The starting design was an antibody Fv directed at a TfoX N-terminal domain-containing protein from an Ardenticatenales bacterium. Residues are numbered sequentially along each chain, not by an antibody scheme.

Target: MTTSEEQYEEVVDELVFTEQVTPGKAFGMPCLYANGYLFAGLEAGELVMKLPEPERTRALKLPGASLFDPSGRDMPMREWVQVPVQHAALWNELAHAALAYIRSFPPKPPRTKRGKAEG

Starting design: VH: QVQLQESGPGLVKPSETLSLTCTVSGGSMSNRDISWIRQPPGKGLEWIGYIDDDGETNYNPSLKSRVTISVDTAKNQFSLNLNSVTAADTAVYYCARDILVETKHHPLKLILAVWGQGTPVTVSS VL: DIVMTQSPLSLPVTPGEPASMSCRSSQSLVDSDGINRLDWYLQKPGQSPQLLIYLASNRLSGVSDRFSGSGSGTNFTLKISRVEAEDVGVYYCMQRLQPPYTFGPGTKVDIK

The predicted pose of the binder on its target:
């Protein structure tokens, strides 16, 4: 396992132990769900999270952090931040902020298996 | 900048197997899905199938008995094999990939946005 | 299978004027999350299809704001506010609610 995978597992373990968070895989990356919604994952050794303000702005100021652009087509997401493993000491705090954010939305209706699966 | 390029023989004899490769370059996502679509000359688009990031396939029932989609993750290449071809299989063949987008209610969605330039295949004796 | 239809099949246009075309599905394209699984593509002559509008009404980044999509359920519309010569081609709708994914027959837009 890489350092980023080890640090991510620590985040997963803490959230699963203390919260109703479900680990999984979506879009080819390890990820975390709450209320049926994806709120965090590990992409290319970096923690990606849906963050509220002011946490999003603060996270974006971290060296090497950026808005998540999984397509590579200069189409960054507005609320998803990608945080390098050099800031792994902050990953738990940020993941808890992301969890709180996703819980502020209505729970997702149960999925069907009629189309290509999404997280 | 994810890019897709189809390749393979442009001429295939009836009853043989059509074999095409989609080579994926660029991009940093570990998403390994690919869809295949074809277009007969002067006609519309037909979805052939996909292989998802778990390696699971889903095929158009009209082609299911003859089609196999597979991946070589070491080469970042996807393959389409269509057995027992006839003139009806003459078409331009495209590979395409989903990209991930946000929606207003904050679930992530896949949309089929990245297409190769297509490769024409003629089935003829 | 979900059958997709489009009208008109041929749409002659004058540059600078608006254009509108429709797409209908044999069943509702609303998924369990309330999202309409309908996408619009343009295929210009000699090119591969390019995505314009996704999930009924969302314009892909880089697509001109002259394009807009609307509709829900079984009835969808694509509009071009001012047609330009570069808009010539065949417009396809595609449902991605359930396999087999299916396309409409296309609306061919030509300059008259």
């Amino acid at each position: 396992m890489t350092t980023s995978e080890e640090q991510y597992e620590e985040v997963v373990d803490e959230l699963v132990f203390t919260e109703q968070v479900t680990p999984g895989k979506a879009f080819g990356m390890p990820c975390l769900y709450a209320n049926g919604y994806l709120f965090a994952g590990l992409e290319a050794g970096e923690l990606v999270m849906k963050l509220p303000e002011p946490e999003r702005t603060r996270a974006l100021k971290l060296p090497g952090a950026s808005l998540f652009d999984p397509s590579g087509r200069d189409m960054p997401m507005r609320e998803w931040v990608q945080v390098p493993v050099q800031h792994a000491a902050l990953w738990n705090e940020l993941a808890h902020a992301a969890l709180a954010y996703i819980r502020s939305f209505p729970p997702k209706p149960p999925r069907t298996k009629r189309g290509k699966a999404e997280g | 900048q994810v890019q897709l390029q189809e390749s393979g023989p442009g001429l295939v004899k009836p009853s043989e197997t059509l074999s095409l490769t989609c080579t994926v370059s660029g991009g940093s996502m570990s998403n390994r899905d690919i869809s295949w679509i074809r277009q007969p000359p002067g006609k519309g688009l037909e979805w052939i199938g996909y292989i998802d990031d778990d390696g699971e396939t889903n095929y158009n029932p009209s082609l299911k008995s003859r089609v196999t989609i597979s991946v070589d993750t070491a080469k970042n290449q996807f393959s389409l094999n269509l057995n027992s071809v006839t003139a009806a299989d003459t078409a331009v063949y495209y590979c395409a990939r989903d990209i991930l987008v946000e929606t207003k209610h904050h679930p992530l969605k896949l949309i089929l946005a990245v297409w190769g330039q297509g490769t024409p295949v003629t089935v003829s004796s | 299978d979900i059958v997709m239809t489009q009208s008109p099949l041929s749409l002659p246009v004058t540059p600078g004027e608006p254009a509108s075309m429709s797409c209908r599905s044999s069943q509702s394209l609303v998924d369990s999350d309330g999202i309409n699984r309908l996408d619009w593509y343009l295929q210009k002559p000699g090119q591969s299809p390019q995505l314009l509008i996704y999930l009924a009404s969302n314009r892909l980044s880089g697509v001109s704001d002259r394009f807009s999509g609307s509709g829900s359920g079984t009835n969808f519309t694509l509009k071009i506010s001012r047609v330009e010569a570069e808009d010539v081609g065949v417009y396809y709708c595609m449902q991605r609610l359930q396999p087999p994914y299916t396309f409409g027959p296309g609306t061919k837009v030509d300059i008259k």

All structures and binding effects here are model predictions, and experiments might show otherwise.

The long CDR-H3 made much of the interface. VH I99, L100 and L108 lay against a largely hydrophobic target surface including F27, P70, M75, M77 and W80, with VH E102 beside it and VH H106 and P107 reaching target F105 and Y37. Both chains also held the target's charged C-terminal stretch around R114, K116 and E118.

The first round made VH E102P + VL L97I; relative to the starting design, predicted binding deteriorated sharply. VH E102 had rested on target M77, R78 and W80 and hydrogen-bonded to the backbone of R78 and E79, whereas VL L97 only grazed the target. The variant could not be placed reliably. Proline removes the carboxylate and constrains the loop, making it the likelier cause, though it was not tested alone.

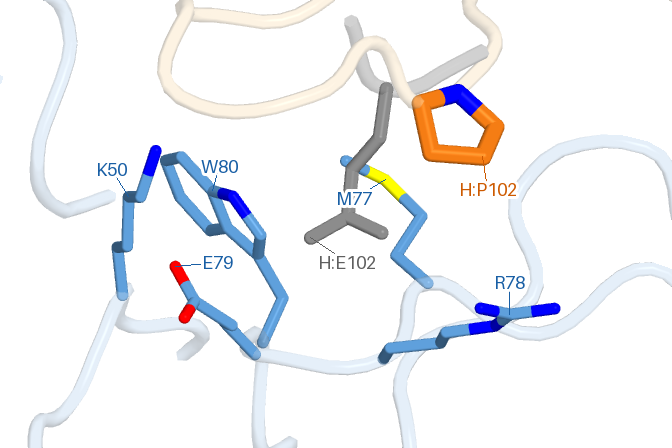
VH E102P near target K50, M77, R78, E79 and W80, with the old side chain gray, the new one orange and target residues blue. Here and below, any dashes link polar atoms that lie close in one sampled model; the text goes by what most predictions agree on, which may be fewer bonds.

Next, VH D98E + VL R37K was examined, and predicted binding was diminished. Both mutations kept their charge, yet the salt bridges from VH D98 to target K116 and VL R37 to target E118 disappeared. VH L110 also let go of those target residues, and a new bridge from VH E102 to target K50 did not compensate. Salt bridges depend on reach and geometry as well as charge.

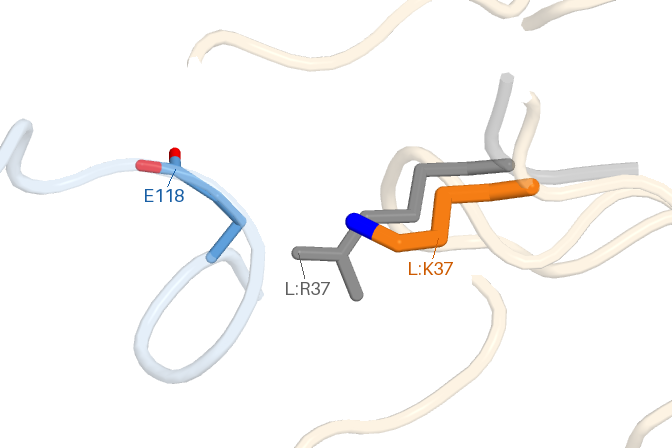
VL R37K with target E118.

VH Y50H + E102S, placed in the current lead, appeared strongly unfavorable to predicted binding. VH Y50 had lain against target K116, and histidine offers a smaller ring, while serine lacks glutamate's reach and charge. No dependable pose emerged to separate their effects.

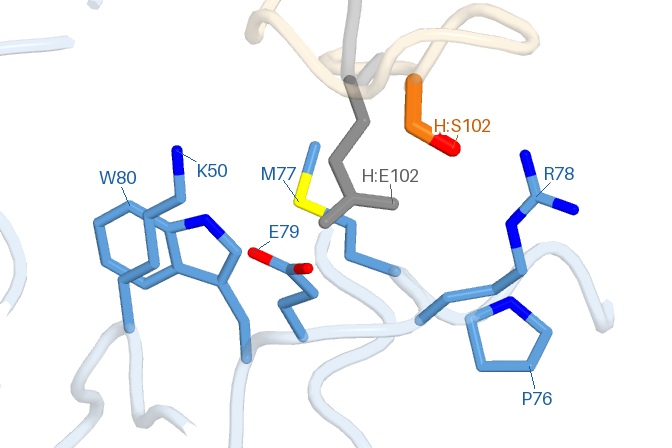
VH E102S beside target K50, P76, M77, R78, E79 and W80.

In this binder, VH D33E + L100V greatly reduced predicted binding. VH D33 had formed a salt bridge with target K116, and VH L100 had sat on target F27 and P70. The variant's placement was uncertain, but a longer acid could misalign the bridge, and a shorter valine could underfill the hydrophobic site.

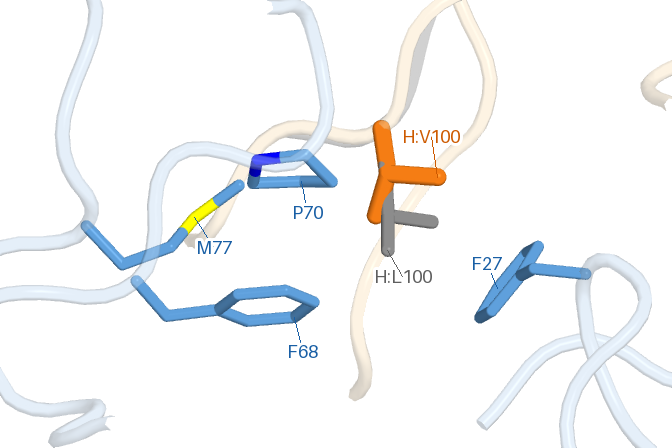
VH L100V among target F27, F68, P70 and M77.

With VL L60P, predicted binding stayed about level with the current lead. Proline kept only a glancing contact with target M75, where leucine had packed. VH R32 and VL S61 gained hydrogen bonds to the target backbone, while VH D98 lost its bridge to target K116 and VH L110 its hydrogen bond to target E118. These shifts may have offset one another, and the mutation was not kept.

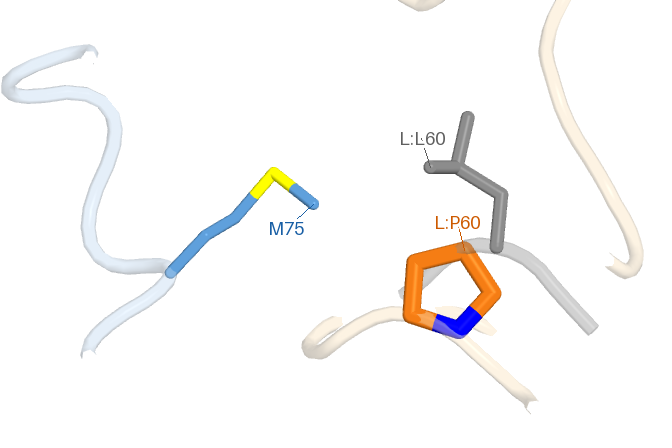
VL L60P next to target M75.

The next round examined VH L100F + VL S61L, which severely diminished predicted binding. Both enlarged side chains already touching the target, VH L100 at F27 and P70 and VL S61 at M75. Crowding is plausible, but there was no trustworthy pose to confirm it.

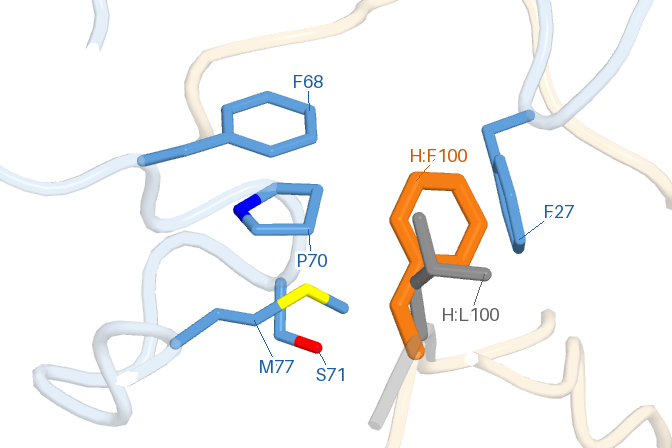
VH L100F with target F27, F68, P70, S71 and M77.

VH M29I + E102Y seemed highly unfavorable to computed binding. The flexible VH M29 had touched target F27, E43 and P70, and isoleucine is shorter and stiffer. Tyrosine put a bulky neutral ring where glutamate had bonded to the target backbone. The model found no convincing placement.

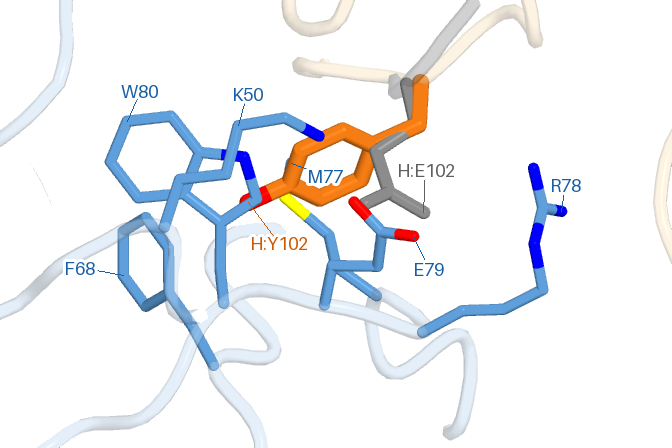
VH E102Y, laid onto the earlier design's pose, near target K50, F68, M77, R78, E79 and W80.

VH S30V + L100G reduced predicted binding by a wide margin, again leaving the pose unresolved. VH S30 had only brushed target F27 and G28. Glycine removed the whole leucine side chain from target F27 and P70 and may have loosened CDR-H3, so it is the stronger suspect.

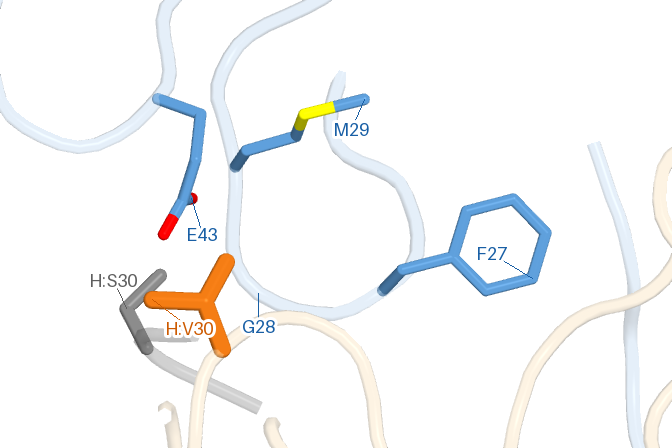
VH S30V, overlaid on the earlier design's pose, by target F27, G28, M29 and E43.

For VH D53L + E102T, predicted binding fell far below the current lead's. VH D53 had hydrogen-bonded to the backbone of target F27 and G28, which a leucine side chain cannot do, and threonine is too short to mimic glutamate. Without a reliable complex, the loss could not be assigned to either.

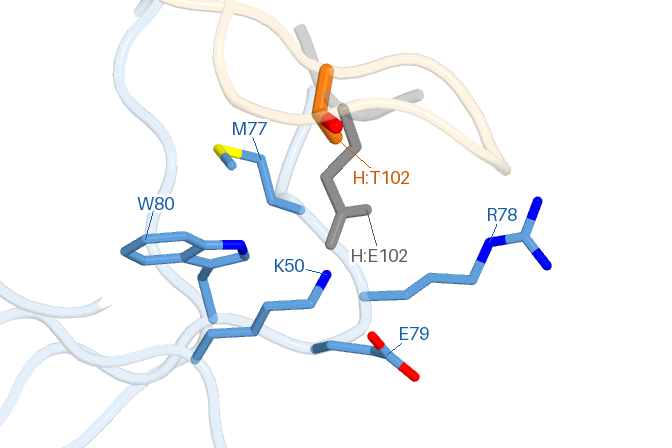
VH E102T alongside target K50, M77, R78, E79 and W80.

VH P107D was then examined, and predicted binding was greatly enhanced. Proline had rested on target Y37; aspartate instead formed a salt bridge with target K108, in a basic loop that also carries R111. The pose shifted, and VH E102 traded its contacts with target R78 and E79 for a salt bridge to K50 and a hydrogen bond to W80. The gain probably reflects both the new charge pairing and this reseating, which relieved VH E102 of its backbone bond at the acidic target E79. This variant became the current lead.

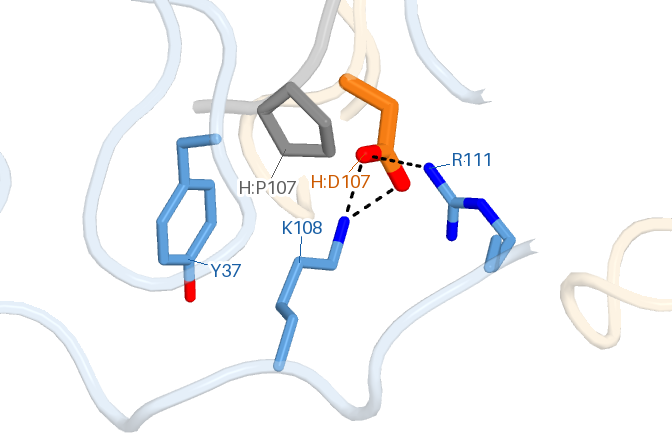
VH P107D with target Y37, K108 and R111.

Placed in that lead, VH E102I + D107Y appeared very unfavorable to predicted binding. It removed the acids paired with target K50 and K108, and no credible pose remained. Hydrophobic bulk was apparently no substitute for those charges.

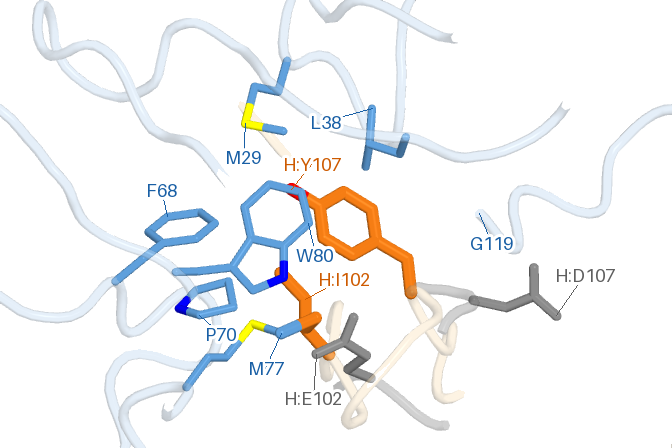
VH E102I + D107Y, with target residues including L38, F68, M77 and W80.

In this binder, VH L100F alone sharply reduced predicted binding. Leucine had packed against target F27, F68 and P70, and phenylalanine added target M29 and M77. The pose moved, VH R32 gained a bridge to target E43, and VH Q1 lost its backbone hydrogen bond to target G72. The contacts do not explain so large a drop. Together with the paired valine and glycine variants, it suggests a site suited to leucine's size and shape.

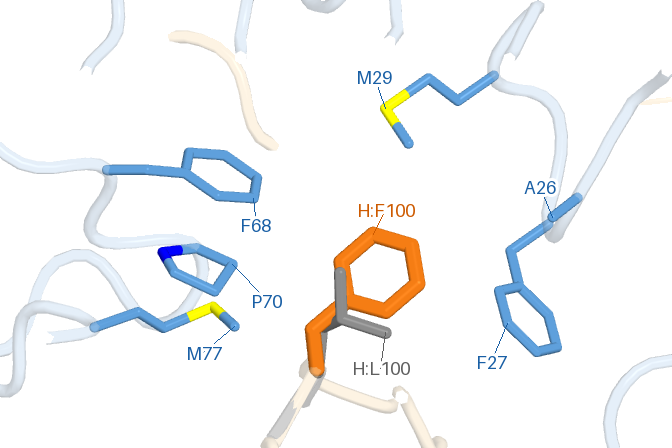
VH L100F among target A26, F27, M29, F68, P70 and M77.

With VH N31D + D52S, predicted binding persisted essentially unchanged. VH N31 had merely skimmed target F27 and G28, VH D52 had no stable contact, and neither replacement engaged the target. The current lead was retained.

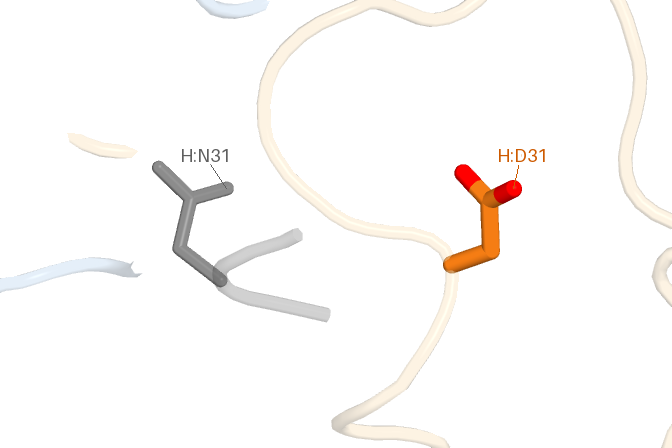
VH N31D, with the old binder laid onto the new pose and no target residue close enough to draw.

The next round examined VL R96G + L97V, which enhanced predicted binding. Neither CDR-L3 position had been in steady contact in the current lead. After a shift in pose, the backbone of VL V97 hydrogen-bonded to target K116 and VH D33 bridged to target R114, although VH Q1 lost its bond to target G72. Smaller side chains and less positive charge may have let the basic target segment settle closer. Both mutations were carried forward.

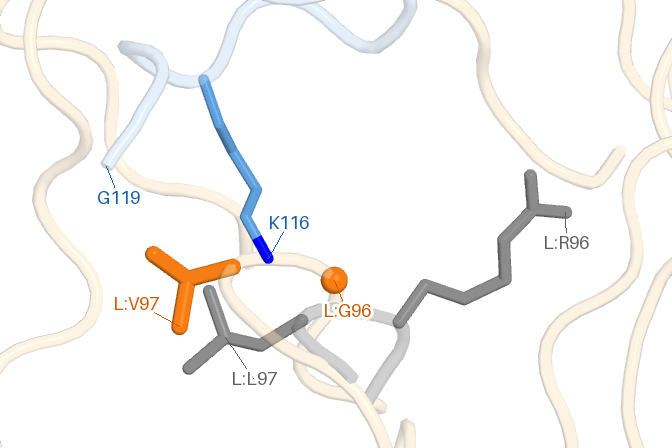
VL R96G + L97V near target K116 and G119.

VH D53A + A113L seemed favorable to predicted binding. Alanine gave up the hydrogen bond from VH D53 to the backbone of target G28, while VH L113 reached target M75, which VH A113 had not steadily touched. In the shifted pose, VH I99 left target M75 and VH L100 packed against target F68. Improved hydrophobic packing is a reasonable explanation, though neither mutation was isolated. The pair joined the current lead.

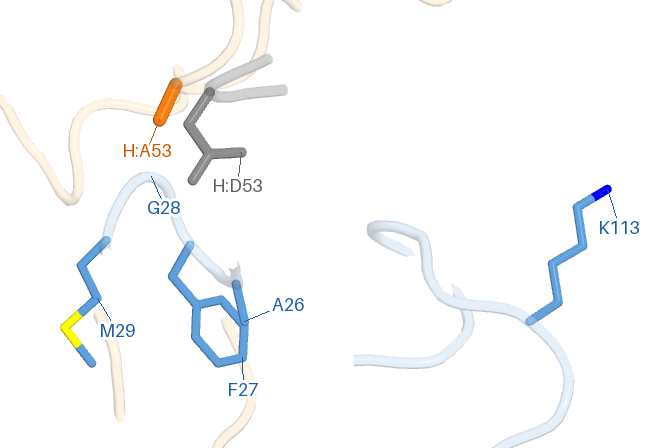
VH D53A beside target A26, F27, G28, M29 and K113.

In this binder, VH S30Q + Y50D reduced predicted binding. VH S30 had by now formed a hydrogen bond with target E43, which the longer glutamine only grazed. Aspartate lost the contact of VH Y50 with target K116 and made no salt bridge in its place, despite the complementary charge. The pair was dropped.

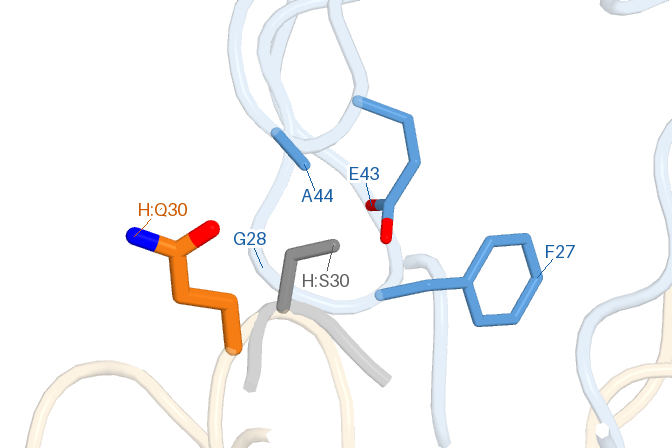
VH S30Q near target F27, G28, E43 and A44.

The best design overall carried VH D53A + P107D + A113L and VL R96G + L97V. Its interface was modelled with confidence, and its predicted binding was far better than at the start.

Final design: VH: QVQLQESGPGLVKPSETLSLTCTVSGGSMSNRDISWIRQPPGKGLEWIGYIDADGETNYNPSLKSRVTISVDTAKNQFSLNLNSVTAADTAVYYCARDILVETKHHDLKLILLVWGQGTPVTVSS VL: DIVMTQSPLSLPVTPGEPASMSCRSSQSLVDSDGINRLDWYLQKPGQSPQLLIYLASNRLSGVSDRFSGSGSGTNFTLKISRVEAEDVGVYYCMQGVQPPYTFGPGTKVDIK

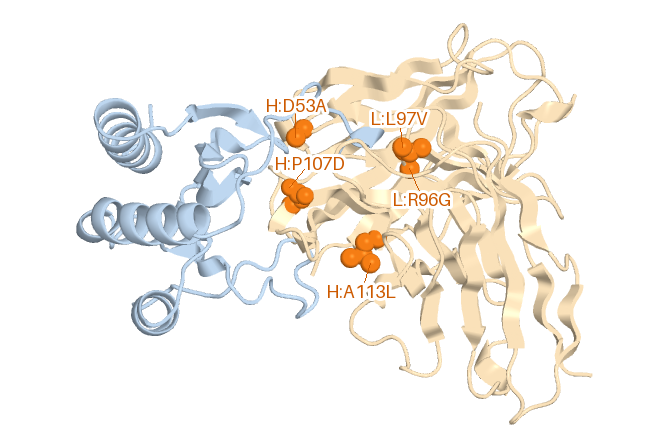
The final complex, with the target pale blue, the binder pale orange and side chains that differ from the start as orange spheres.

Against this target, the predictions favor a hydrophobic CDR-H3 flanked by well-placed acids. Leucines at VH 100 and 108 cover target F27, L38, F68, P70, M77 and W80, while VH L113 shares target M75 with VL L60 and S61. Aspartate at VH 107, the clearest single gain, pairs with target K108 and R111 in the final model, as does VL D33. Glutamate at VH 102 meets target K50 and W80, and every variant replacing it fared far worse, though always alongside another mutation. At the edges, the predictions favor serine at VH 30 for target E43, tyrosine at VH 50 for target K116, and the small pair VL G96 and V97. They argue against resizing VH L100, removing either of those CDR-H3 acids, or assuming that a replacement of the same charge will keep a salt bridge.